The target is a bacterial PIN domain-containing protein.

Target sequence: MSKIFIDTNILVYCLDQNDLKKQSESRKRLTDLQEKETGVISTQVLQEFYVTAIKKLRVEPLLVKKILHSFENFEIVSVDVHLINEAIDCSILQQISFWDALIVVTAEKAKCQVLWTEDLNHDQVIRGMLVKNIFL

Starting nanobody, numbered sequentially along the chain: QVQLQESGGGLVQAGGSLRLSCAASGYTEGILMTGWYRQAPGKEREFVAAISSSGGTDYADSVKGRFTISRDNAKNTVYLQMNSLKPEDTAVYYCAALVEEEDDDDNYWGQGTQVTVSS

Backbone model:
Amino acid sequence: MSKIFIDTNILVYCLDQNDLKKQSESRKRLTDLQEKETGVISTQVLQEFYVTAIKKLRVEPLLVKKILHSFENFEIVSVDVHLINEAIDCSILQQISFWDALIVVTAEKAKCQVLWTEDLNHDQVIRGMLVKNIFL
Amino acid sequence: QVQLQESGGGLVQAGGSLRLSCAASGYTEGILMTGWYRQAPGKEREFVAAISSSGGTDYADSVKGRFTISRDNAKNTVYLQMNSLKPEDTAVYYCAALVEEEDDDDNYWGQGTQVTVSS
């Protein structure tokens, strides 16, 4: 089974009552990944999810903390200094933001073949991974 | 399910060129991405180049500018044009396809073709 890295915004859409179409699609796709045990996230994704849920969606912090426990059945990659250094190199070589590059190198370390994100181009290939925007 | 058949490997002098082919058969309409990987003796398999179904490409830094990946949809064949070959390009080259299937996406691999670059 091919592993799929999940960018932060897809998790955020699961809670976003202002975009019910993306909310429904995100919940469906994430449930499928959880059942197949092929979903991967990182400590970067968890941190961004918490901040975004509180600031943009105004979700209660303790409720967000409980929601984060539901992501524990994904494979979780811890960002370390080695990955940060690789992300700096990737950002320079691929001419993408550091934050996108960190997602890319983290997904590569986890041996993901697909990256779900809106922030790169749909159907782009980067570091041997296929970028998919699941909303297209 | 998809079957992949590589061809075009061989022995070549440094500075020379080879063109690898990866012919796909079976459920080829489900292919999302086709790529080339290589494995030298005693090393891990590494990414070389890939092309998506819409034509997007990427290359490993070590081959960028020397290798070109392309696709002929009528023949269901992906090519790797390898120019300015170096001894460190010596490896078994594998073709792989990421295929969209009902339950999940899955990878299919060819048997590999040997490329040997002599100095």

All structures and effects here are computed predictions, judged at the interface rather than measured.

What does Ala50→Phe do in the binder's CDR2?

Prediction: The mutant ranks far lower than the starting parent sequence, with no reliable binding pose. Ala50 only grazes target Val125, so there may be too little room for a ring.

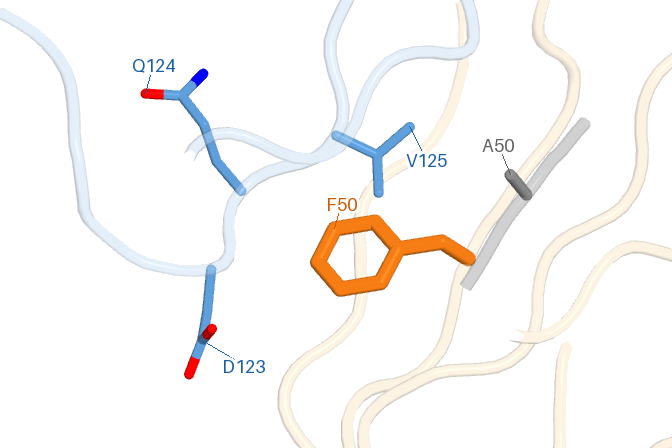
Ala50→Phe near target Asp123, Gln124 and Val125, with the old side chain gray, the new one orange and target residues blue. Here and below, any dashes link polar atoms that lie close in one sampled model; the text goes by what most predictions agree on, which may be fewer bonds.

How does Ser52→Lys fare in the same loop?

Prediction: The effect is strongly negative. Ser52 hydrogen-bonds to the backbone and side chain of target Asp123, whereas the mutant cannot be placed with confidence. Lysine complements aspartate's charge, but probably cannot reproduce serine's short-range geometry.

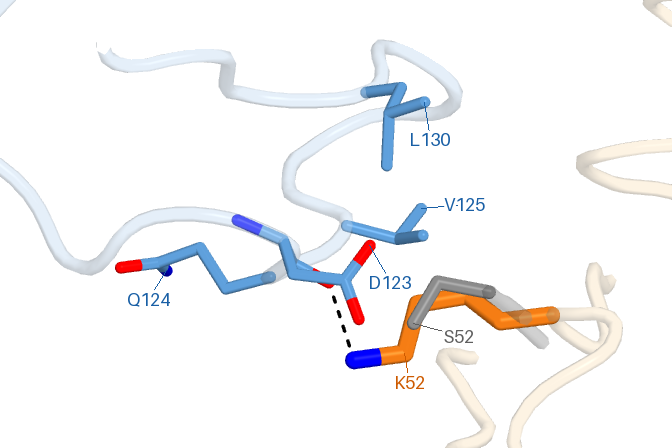
Ser52→Lys near target Asp123, Gln124 and Val125.

What about Met33→Phe/Asn107→Gln, in CDR1 and CDR3?

Prediction: This pair scores far below the parent sequence. Met33 lies against target Val125, Gly128, Met129 and Leu130, while Asn107 hydrogen-bonds to target Gln113. The mutant yields no dependable complex, so contacts cannot show which mutation is responsible.

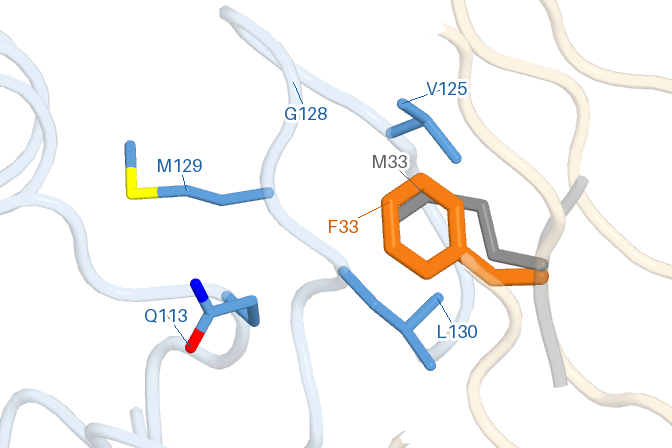
Met33→Phe near target Val125, Gly128, Met129 and Leu130.

What follows from reversing a CDR3 charge with Asp104→Arg?

Prediction: The mutant ranks far lower. Asp104 rests against target Met1 and Lys36, and with arginine the pose becomes uncertain. A longer, positive side chain may be repelled by that lysine.

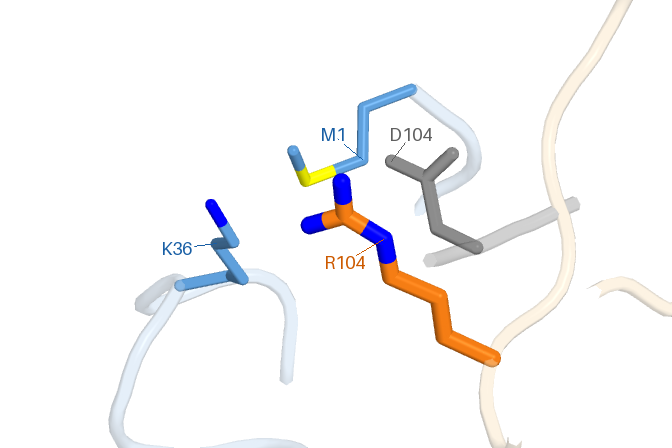
Asp104→Arg near target Met1 and Lys36.

Two residues along, what does Asp106→Tyr do?

Prediction: The effect is strongly positive, and this mutant becomes the parent sequence. Asp106 hardly reaches target Met1 and Ser2, but tyrosine packs against Met1, whose nonpolar side chain plausibly suits a ring better than a carboxylate. Elsewhere, binder Asp58 gains a hydrogen bond to target Gln94, and binder Asp104 a salt bridge to target Lys36, so part of the benefit may be indirect.

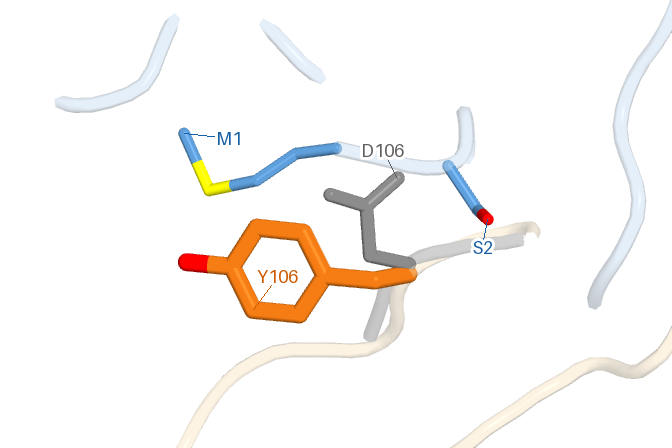
Asp106→Tyr near target Met1 and Ser2.

How does Met33→Lys/Asn107→Thr compare?

Prediction: It scores below the parent sequence. Lys33 hydrogen-bonds to target Gln113 and the Gly128 backbone, but loses methionine's contact with Val125. Thr107 still bonds to target Ser2 while giving up asparagine's packing against Gln113. The added polar contacts apparently do not repay the lost packing.

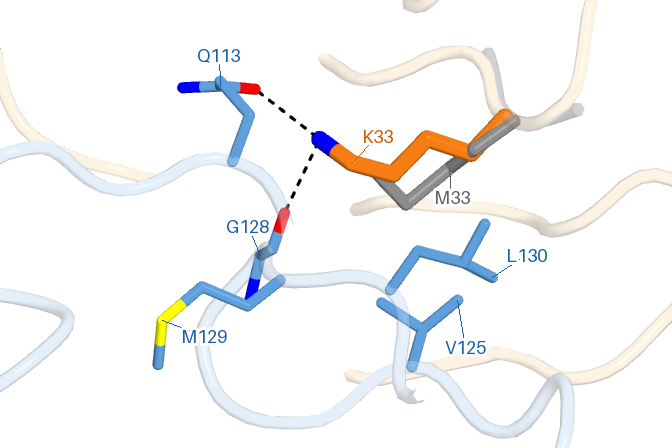
Met33→Lys near target Gln113, Val125 and Gly128.

What happens with Ser52→Asp/Ser53→Tyr in CDR2?

Prediction: The mutant ranks far lower, and no convincing pose emerges. Ser52 bonds to the backbone of target Asp123, while Ser53 has no lasting contact. Placing an acid beside Asp123 could cause repulsion, though the bulky tyrosine may also contribute.

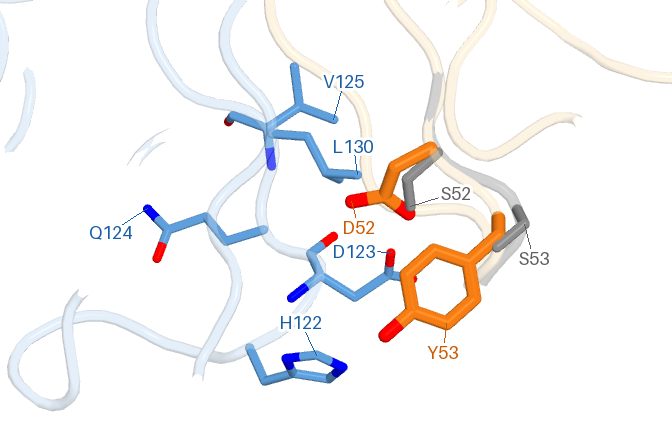
Ser52→Asp/Ser53→Tyr, overlaid on the parent sequence's pose, near target His122, Asp123 and Gln124.

Where does Leu32→Glu/Asn107→Gln land?

Prediction: It ranks higher, and both mutations join the parent sequence. In CDR1, Glu32 retains leucine's packing against target Leu130 and adds a salt bridge to Lys132. Gln107, one carbon longer than asparagine, now hydrogen-bonds to target Gln113 as well as resting against it, and bonds to Ser2 through its backbone. Binder Asp105 also gains contact with target Val114. Either mutation could account for the gain.

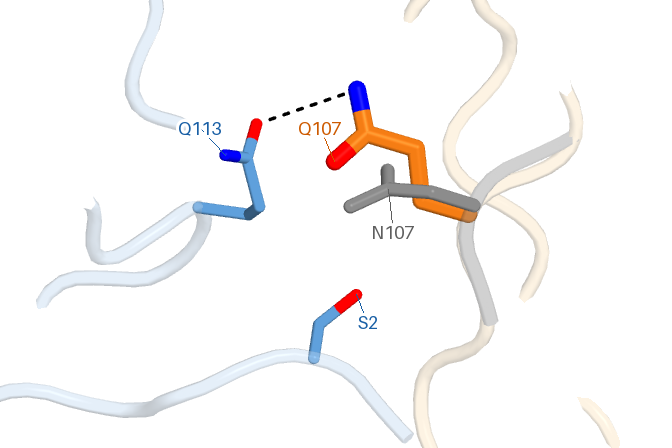
Asn107→Gln near target Ser2 and Gln113.

What do two tyrosines, Gly56→Tyr/Asp105→Tyr, change?

Prediction: The effect is positive, and both are carried forward. In CDR2, Gly56 merely brushes target Val125, whereas Tyr56 lies against Asp123 and Gln124. In CDR3, Tyr105 keeps the backbone hydrogen bond to target Ser2 and the contact with Val114, trading a salt bridge to Lys132 for packing against Ile4. Broader packing seems to outweigh both that loss and a new close approach between two acids, binder Glu32 and target Asp123.

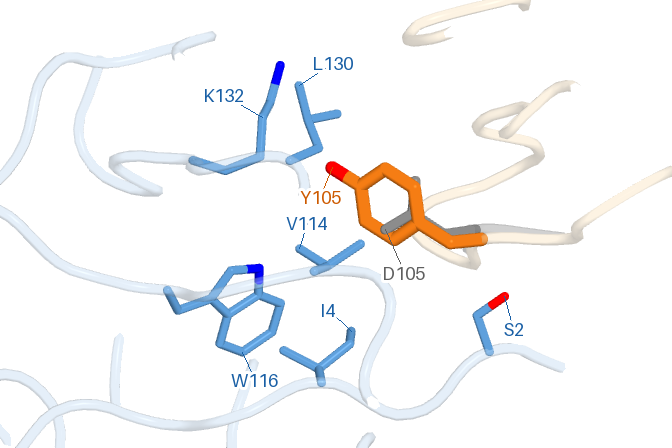
Asp105→Tyr near target Ser2, Ile4, Val114 and Lys132.

How does Ser54→Val/Leu98→Ile perform?

Prediction: This mutant scores below the parent sequence. Ser54 hydrogen-bonds to target Asp123 through both backbone and side chain, while valine, lacking a hydroxyl, scarcely meets it. In CDR3, Ile98 keeps leucine's contact with target Gln113 but loses Leu130. Either loss may matter, despite a new hydrogen bond from binder Tyr37 to the target's Gly128 backbone.

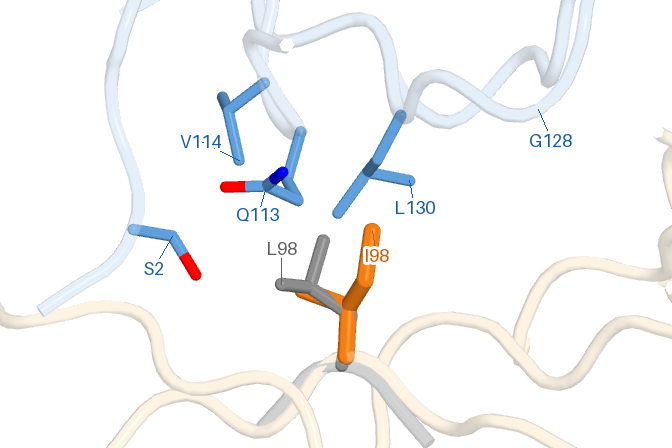
Leu98→Ile near target Gln113 and Leu130.

What is the effect of Tyr56→Asn/Gln107→Met?

Prediction: It is roughly neutral, and the parent sequence is retained. Asn56 still touches target Gln124 and replaces the ring's packing against Asp123 with a hydrogen bond to that residue's backbone. Met107 keeps the packing against target Gln113 without glutamine's hydrogen bond. Both changes may be tolerated, or their effects may cancel.

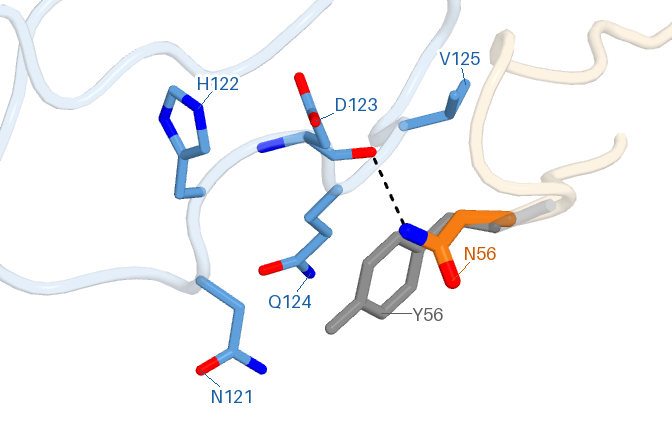
Tyr56→Asn near target Asp123 and Gln124.

And Ser54→Met/Gln107→Ala?

Prediction: The effect is negative. Met54 touches target Asp123 but makes neither of serine's hydrogen bonds. Ala107 only skims target Ser2 and Gln113, losing glutamine's bond and packing. Both mutants that replace Ser54 rank lower, which suggests that its hydroxyl matters, although neither changes it alone.

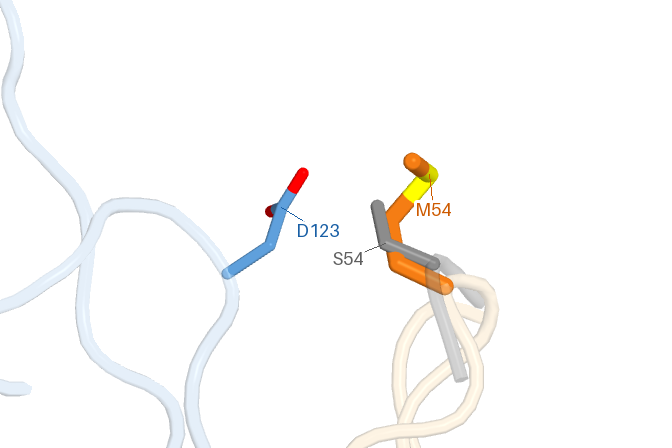
Ser54→Met near target Asp123.

What comes of combining Met33→Lys/Tyr56→Asn?

Prediction: The mutant scores far below the parent sequence. Lys33 touches target Val125 and bonds to the Gly128 backbone, but loses Met129 and Leu130. Asn56 again bonds to the target's Asp123 backbone. Farther away, binder Asp58 swaps its bond to target Gln94 for one to the Gly128 backbone, and binder Tyr106 leaves target Met1. Since Asn56 also appears in a neutral pair, the likelier cause is lysine's charge on a largely nonpolar patch.

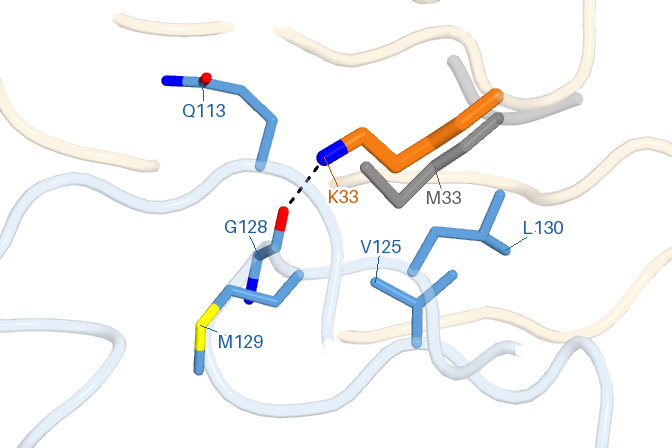
Met33→Lys near target Val125, Gly128, Met129 and Leu130.

How does the hydrophobic pair Met33→Phe/Ile51→Leu fare?

Prediction: It ranks lower. Phe33 reaches target Val125 and Leu130 but misses Gly128 and Met129. In CDR2, Leu51 loses isoleucine's faint contact with target Val125, which binder Ala50 now packs against. A rigid ring may follow this surface less well than flexible methionine, though the two mutations are not separated.

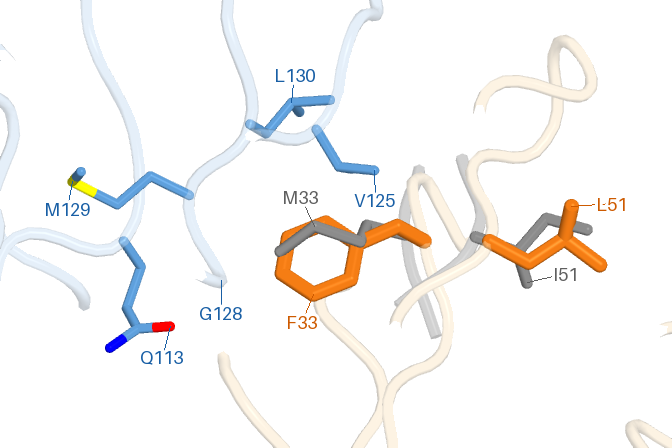
Met33→Phe/Ile51→Leu near target Val125, Gly128, Met129 and Leu130.

What do two tryptophans, Glu32→Trp/Tyr106→Trp, bring?

Prediction: The effect is strongly negative, with no trustworthy pose. Tryptophan cannot form Glu32's salt bridge to target Lys132, and it may fit less well than Tyr106 against target Met1. How much each contributes is unresolved.

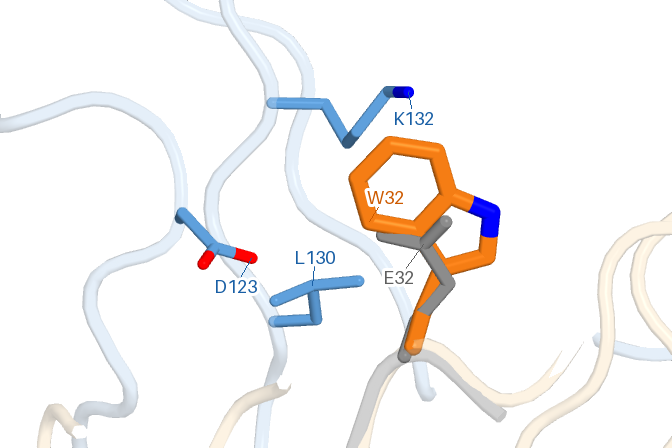
Glu32→Trp near target Asp123, Leu130 and Lys132.

The best design of the series carries Leu32→Glu/Gly56→Tyr/Asp105→Tyr/Asp106→Tyr/Asn107→Gln. It ranks far higher than the start, and its interface is predicted with confidence.

Final sequence: QVQLQESGGGLVQAGGSLRLSCAASGYTEGIEMTGWYRQAPGKEREFVAAISSSGYTDYADSVKGRFTISRDNAKNTVYLQMNSLKPEDTAVYYCAALVEEEDDYYQYWGQGTQVTVSS

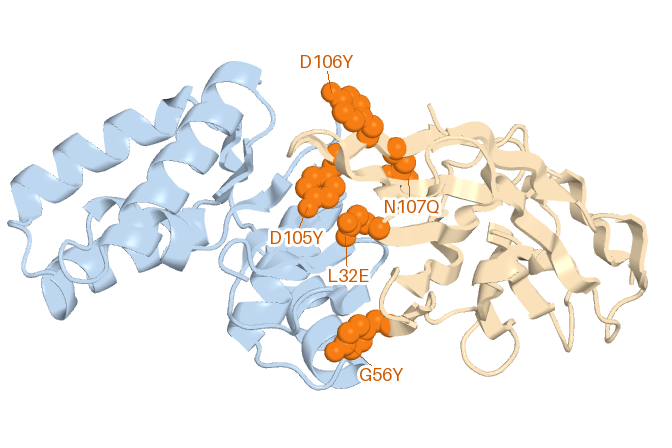
The final complex, with the target pale blue, the binder pale orange and side chains that differ from the start as orange spheres.

Against this target, the predictions favor flexible, nonpolar packing on the stretch from Val125 to Leu130. Binder Met33 supplies much of it, alongside Leu98 and framework Phe47, while Asp58 adds packing and hydrogen bonds to target Gln94 and the Arg127 backbone. Around target Asp123, they favor small hydrogen-bonding serines at binder positions 52 and 54, with tyrosine, or possibly asparagine, at 56.

Near the target's N-terminus, the preference is for aromatic CDR3 residues: Tyr106 against target Met1, the only gain traced to a single mutation, and Tyr105 against Ile4 and Val114. Acids at binder positions 32 and 104 complement target Lys132 and Lys36, and position 107 appears to suit a side chain long enough to lie against target Gln113.

The predictions disfavor a ring at binder position 50 and positive charge at 52 or 104. On the less certain evidence of paired mutations, they also argue against lysine or phenylalanine at 33, an acid at 52, nonpolar replacements for Ser54, and tryptophans at 32 and 106 together.